Refining a minibinder against immunity protein 50 of a polymorphic toxin system

The target is immunity protein 50, or possibly one domain of it: MSWAVYAMRGPGGIRRLDDVPVDYEPPSVGTATEVVAAVREVVPDVDTSKPSWLALRSADFDVEMTIGKGVEVHDITFYLNDGPRSIPIVMEISRKLGVTPYDTESGNFLTEESRPPVPPPMEPDEIKMNKPKWWKFGRK

The starting binder is a helical protein of 84 residues: NKFEKYRKKYPELVKQLYFELERRIFRPNYKEIKANKDNPEEVSKKLYERHKDDLDDRFPELPEEFIKEEFKEFVKEFIKEHIQ

Modelled complex:
């Protein structure tokens, strides 16, 4: 089960995803070609065989990332398959691309103290946690 | 309802779906959605067709009909929450 981390440039000074204005348009990170090249400088063995997807696998991390199908990349989602072991590589790539990574579970900046979601209880007590607003979307 | 079992069986995956809909599809298309707020079914169909292959690739455990229905319902909720 993957843990999602969302990354974009700016807006400056906003620590929580829920505080990002709904109409904020993240600036381009670069072209898809440039983003892939930057990732390859960090992870030479990056798997680029699937369009718009990058797979980063080693003994030290297991991450997939989507950069979208557009020529310009405006945001990135990282899917961490190896819990917190993958945090350092996600932070290094984010630094290289000039993007801020957010832990989508908490809505806060990703830090080395961030942890993947605990599996929810079998019964519906999960709503007691402080969850980002997008957790509340669903069928009526 | 017939789709509730997927929300219960794959709660983390469904959370990731909802995040992707809002952050990677709806927010980047805010202006298009706002311009078509009175025709949510039409804008939903257009955006869904634009992104369905990516969604199917990312969420193979979820049936395409579940994703399509959630997409339609979520654009309506997005309009209600952010555009009115």

The site centres on target strands bearing Tyr6, Trp53, Thr77 and Tyr79. Around them lie the target's N-terminus, its stretch from Leu17 to Glu25, and its aromatic, basic tail. The binder lays helix 2 across the strands, with helix 4 alongside. The loop after helix 2 joins helices 3 and 5 around target Val22, and helices 2 and 5 also reach the tail.

All structures and binding outcomes here are predicted, not measured. Each design is made from the best one so far, called the template.

The first design makes Asn1→Asp at the binder's N-terminus, which has no lasting contact with the target. If this mutation is made, predicted binding is comparable, and the template stays. The aspartate finds no partner either, which probably explains why its charge matters little.

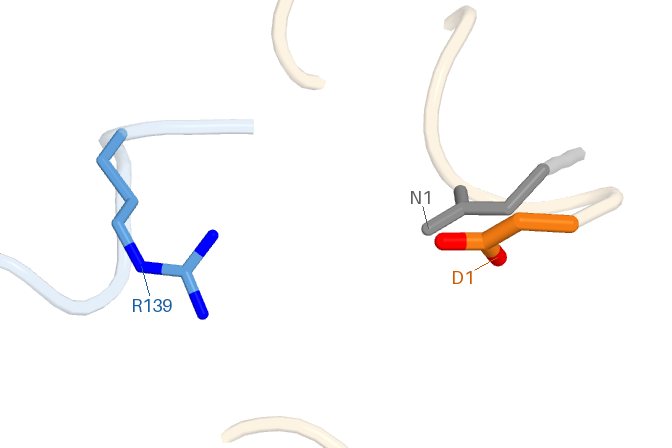
Asn1→Asp and target Arg139, with the old side chain in gray, the new one in orange and target residues in blue. The close-ups each come from a single predicted structure, whose polar contacts are dashed; the text counts only contacts that most of the models share.

Arg23→Phe replaces a helix 2 arginine that lies against target Tyr6 and Leu17, hydrogen-bonds to that leucine's backbone and forms a salt bridge with target Asp18. Following the mutation, the modelled complex is more stable, and this becomes the template. Phe23 rests on target Leu17, and binder Glu22 now meets target Trp134. A nonpolar ring plausibly suits the leucine well enough to outweigh the lost polar bonds, which must compete with water.

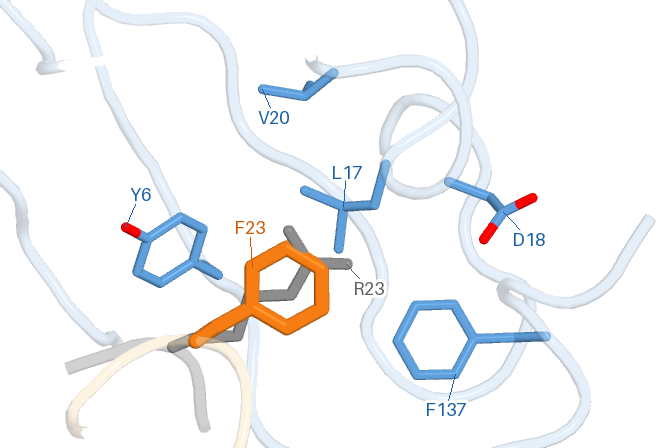
Arg23→Phe among target Tyr6, Leu17 and Asp18.

Arg7→Gln removes a charge from helix 1, where the arginine has no regular target partner. Our model suggests that recognition is essentially unaffected, so the template is kept. Gln7 only grazes target Met129 and Asn130, while binder Glu22 leaves target Trp134. Both changes seem peripheral.

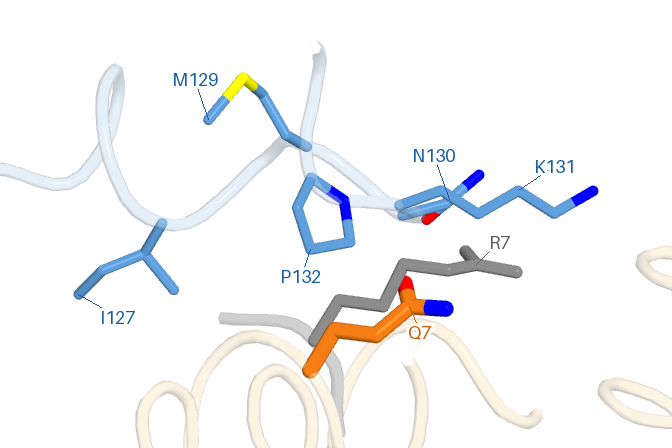
Arg7→Gln near target Met129, Asn130 and Lys131.

The next design pairs Glu4→Gln in helix 1 with Phe19→Leu in helix 2. Glu4 makes no persistent contact, whereas Phe19 nestles among target Tyr6, Leu17 and Thr104. If both are changed, binding is expected to be poorer, and neither is kept. Gln4 remains free, and Leu19 reaches only target Thr104. The binder shifts, and its Arg58 loses a hydrogen bond to target Tyr79. Leucine probably underfills the ring's space, although it is not tested alone.

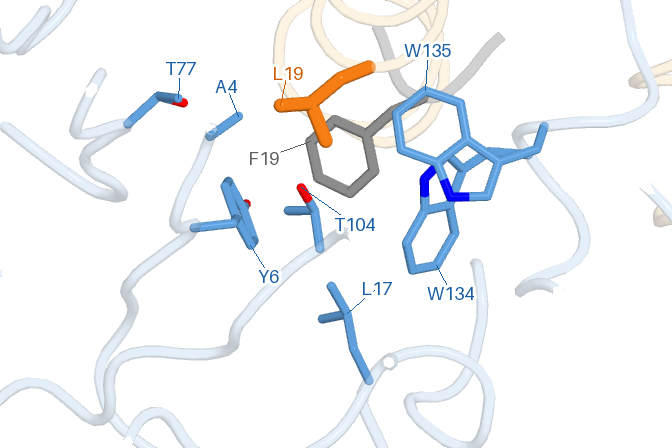
Phe19→Leu among target Tyr6, Leu17, Thr104 and Trp134.

Arg24→Lys, Asp57→Tyr and Glu73→Tyr come together. In helix 2, Arg24 forms a salt bridge with target Asp75 and a hydrogen bond with target Thr77. Asp57 in helix 4 and Glu73 in helix 5 have no settled partners. Following these mutations, the complex is predicted to be more stable, and all three enter the template. In a shifted pose, Lys24 keeps the hydrogen bond, Tyr57 lies against target Lys50 and Trp53, and Tyr73 against target Arg139. That arginine also pairs with binder Glu69 and Glu70, though it nears the like charge of binder Arg7. The tyrosines may cover surface that the short acids could not, but no single mutation can be credited.

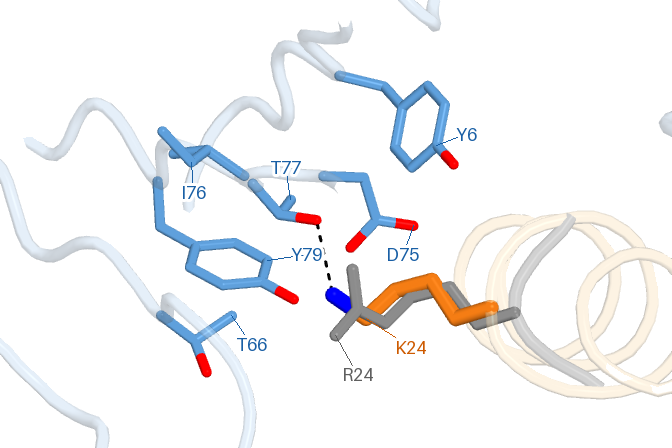
Arg24→Lys beside target Tyr6, Asp75 and Thr77.

Arg27→Val alters the loop after helix 2, where the arginine hydrogen-bonds to the backbone of target Val20 and Pro21 and leans on target Val22. Our model suggests that this severely hinders recognition, and the template stands. The binder can no longer be placed reliably, so its contacts are unknown. Valine has neither arginine's reach nor its side-chain hydrogen-bond donors, so an anchor has probably been lost.

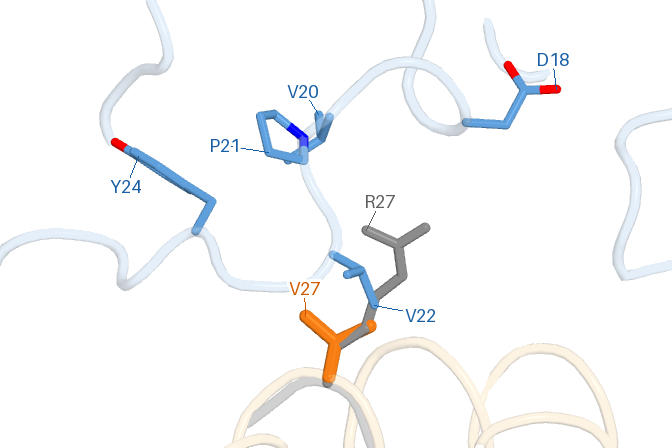
Arg27→Val, laid onto the template's pose, beside target Val20, Pro21 and Val22.

Arg27→Asn changes the same backbone-binding arginine, together with Lys31→Asn in helix 3, where the lysine pairs with target Glu25. If both mutations are made, predicted binding is far poorer, and they are dropped. Again no trustworthy pose emerges. Asparagine can donate hydrogen bonds but is short and neutral, so position 27 may need length and charge as well. Removing the Lys31 salt bridge could add to the damage.

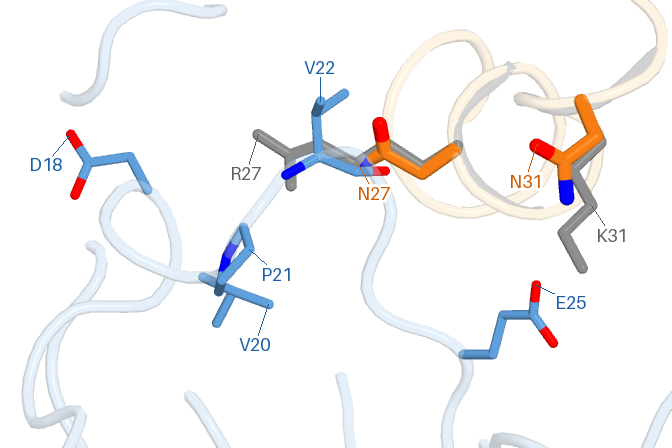
Arg27→Asn and Lys31→Asn, laid onto the template's pose, with target Val20, Pro21, Val22 and Glu25.

Another design combines Val14→Thr and Lys15→Asn in helix 2 with His82→Tyr in helix 5. Val14 has no steady partner, and His82 touches target Val22. Lys15 pairs with target Glu105 and rests on target Trp135, but sits near the positive target Lys131. Following these mutations, the modelled complex is about equally stable, and the template is unchanged. Thr14 stays unengaged, Asn15 brushes target Trp134, and Tyr82 keeps the histidine's contact. Binder Lys24 gains a hydrogen bond to target Tyr79. The lost salt bridge seems either dispensable or compensated.

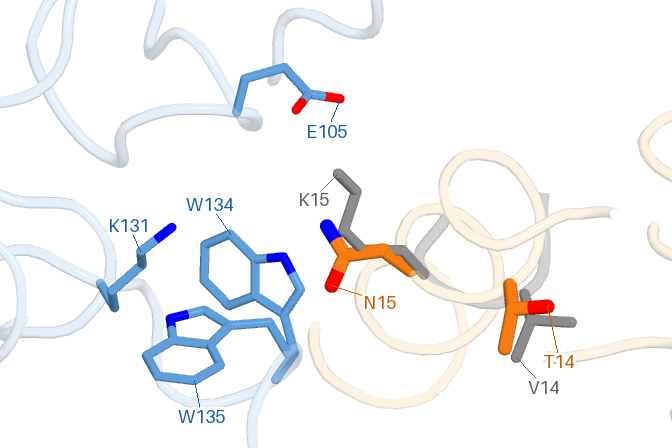
Lys15→Asn and Val14→Thr near target Glu105, Lys131, Trp134 and Trp135.

Lys15→Glu, Phe23→Ser and Tyr73→Arg are tried together. In the template, Lys15 pairs with target Glu105, Phe23 touches target Leu17 and Trp134, and Tyr73 lies along target Arg139. Our model suggests that the combination greatly hinders recognition, and it is discarded. Without a dependable pose, we can only infer why. Ser23 gives up a hydrophobic surface, while Glu15 and Arg73 would each face a like charge on the target. Any of these could contribute.

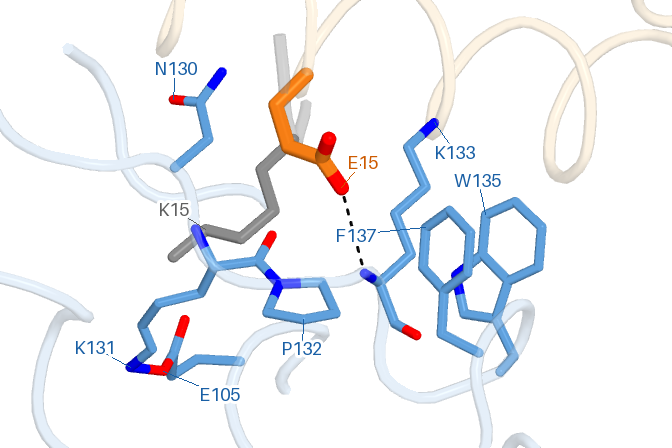
Lys15→Glu with target Glu105, Lys131 and Trp135.

Lys15→Asn now appears alone, replacing the lysine that sits among target Glu105, Lys131 and Trp135. If only this mutation is made, binding is expected to be comparable, so the lysine stays. Asn15 still touches target Trp135, and binder Gln16 gains a hydrogen bond to target Thr104. A neutral residue removes both an attraction and a repulsion here, and they may roughly cancel.

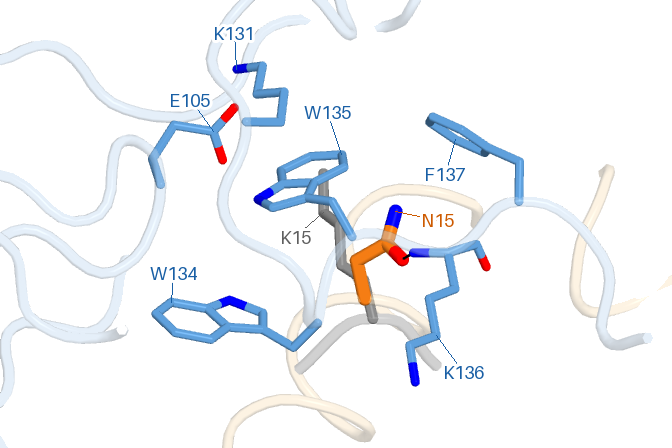
Lys15→Asn among target Glu105, Lys131 and Trp135.

Glu22→Lys and Glu70→Met replace a helix 2 acid that skims target Trp134 and a helix 5 acid paired with target Arg139. Following these mutations, the computed complex is less stable, and the template is retained. Lys22 forms a salt bridge with target Asp18, Met70 meets target Phe137, and binder Arg7 bonds to the backbone of the target's tail. However, binder Phe19 and Phe23 lose target Trp134, and binder Lys15 loses target Trp135. That tryptophan packing may be worth more than the new contacts, though which mutation disturbs it is unclear.

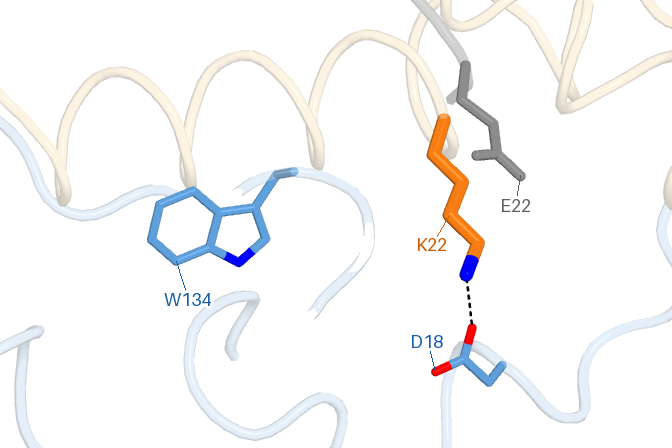
Glu22→Lys beside target Asp18 and Trp134.

His82→Tyr, on its own, enlarges the ring that touches target Val22. Our model suggests little effect on recognition, and the histidine is kept. Tyr82 meets the same valine, which apparently accepts either ring. Binder Tyr57 gains a hydrogen bond to target Lys50 and binder Glu77 reaches target Phe137, without evident benefit.

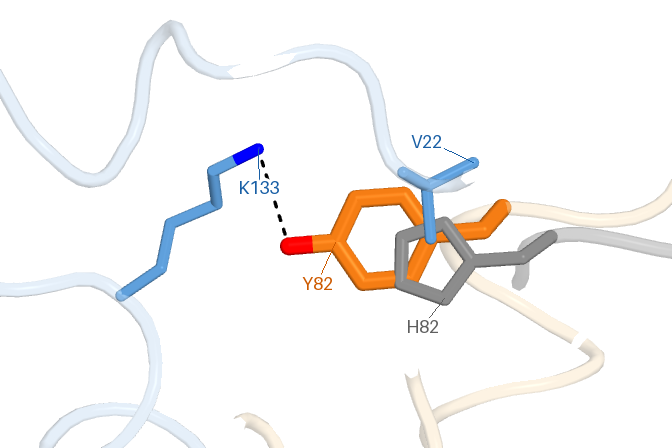
His82→Tyr with target Val22 and Lys133.

Arg7→Tyr is then combined with His82→Tyr. Arg7 sits near the like charge of target Arg139, and His82 against target Val22. Following both mutations, predicted stability is about the same, and the template holds. Tyr82 keeps its valine contact, and Tyr7 lightly touches target Lys131 and Trp135. Binder Glu69, Glu70 and Tyr73 all release target Arg139. Those contacts may be worth little, or relief of the repulsion may offset their loss.

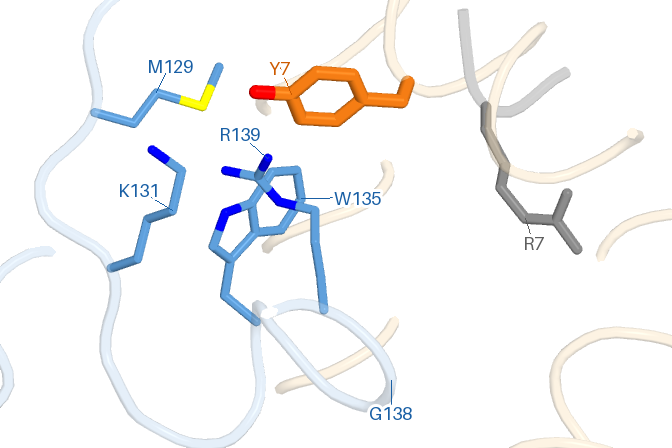
Arg7→Tyr near target Lys131, Trp135 and Arg139.

Gln16→Leu in helix 2 comes with Arg58→Met in helix 4. Gln16 only skirts target Met1, Ser2 and Ala4, while Arg58 lies against target Trp53 and Tyr79. If both mutations are made, binding is predicted to be better, and this becomes the template. Met58 keeps the aromatic contacts, and both new side chains close around target Met1. Binder Lys24 gains a salt bridge with target Asp75 and binder Asp54 a hydrogen bond to target Trp53, though binder Phe19 leaves target Leu17. Nonpolar residues are probably easier to bury in this greasy patch, but their separate contributions are unknown.

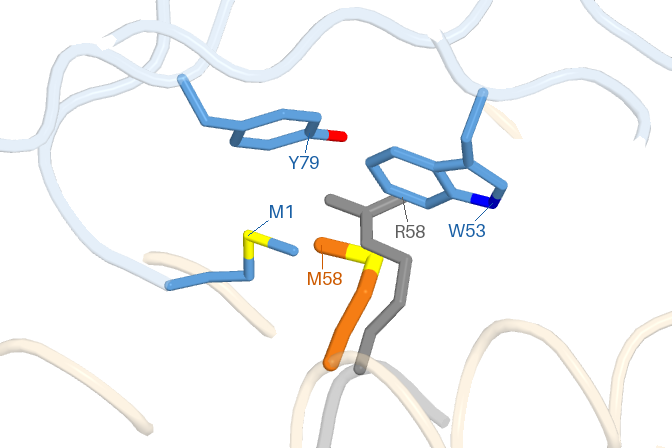
Arg58→Met among target Met1, Trp53 and Tyr79.

Asn1→Ser changes the binder's first residue, which now just reaches target Arg139. Our model suggests that recognition is much the same, so the mutation is not adopted. Ser1 has no lasting partner, again suggesting a marginal position. Binder Glu81 loses its salt bridge with target Lys133 at no apparent cost.

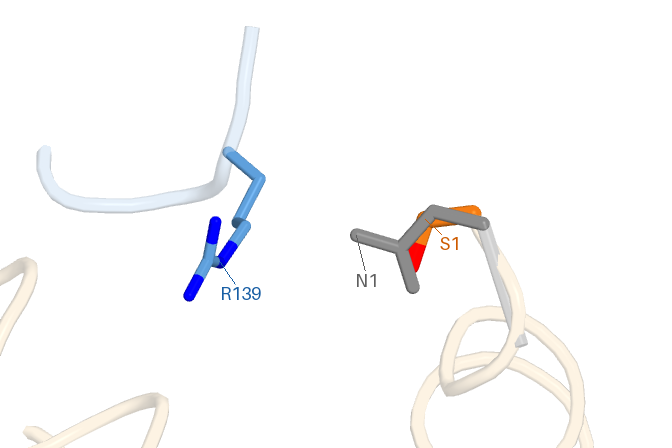
Asn1→Ser with target Arg139.

His82→Phe puts a nonpolar ring in place of the histidine against target Val22. If it is made, predicted binding is comparable, and the template remains. Phe82 touches the valine just as histidine and tyrosine do, so ring polarity seems unimportant here.

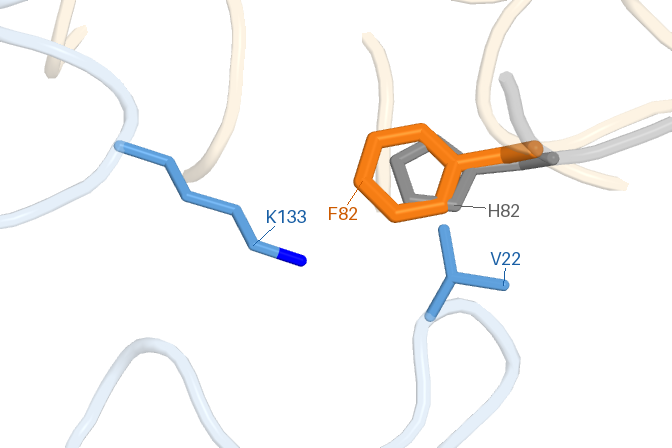
His82→Phe with target Val22 and Lys133.

The best design overall carries Gln16→Leu, Arg23→Phe, Arg24→Lys, Asp57→Tyr, Arg58→Met and Glu73→Tyr. Its interface is modelled with confidence, and it is predicted to bind far better than the starting binder.

Its sequence is: NKFEKYRKKYPELVKLLYFELEFKIFRPNYKEIKANKDNPEEVSKKLYERHKDDLDYMFPELPEEFIKEEFKYFVKEFIKEHIQ

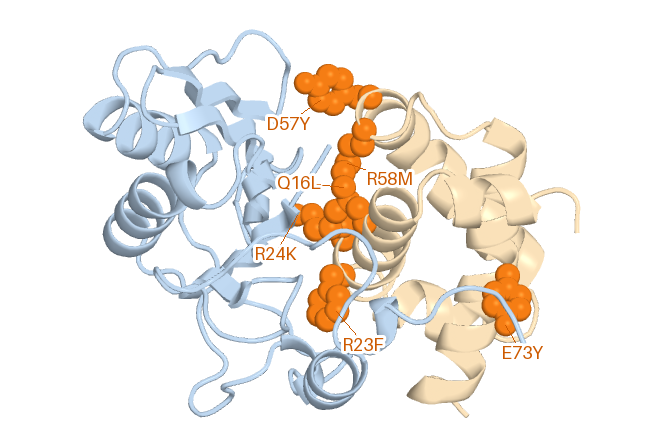
The whole final complex, with the target in pale blue, the binder in pale orange and side chains that differ from the start as orange spheres.

For this target, the predictions favor a hydrophobic centre with long polar side chains around it. They prefer phenylalanine at binder positions 19 and 23, facing target Tyr6, Leu17, Thr104 and Trp134. They also favor nonpolar or aromatic residues at binder positions 16, 57 and 58, around target Met1, Trp53 and Tyr79, although these are tested only in combinations. Binder Arg27 appears to be a key anchor on the target backbone, and the best design has lysines at 24 and 31 opposite target Asp75 and Glu25.

Binder positions 1 and 7 tolerate the changes tried, 15 accepts asparagine, and 82 accepts each ring tested. The contacts of helix 5 with target Arg139 are of uncertain value. The predictions argue against shortening Arg27 and, less directly, against shrinking the central phenylalanines, introducing like charges opposite target Glu105 or Arg139, or trading tryptophan packing for a new salt bridge.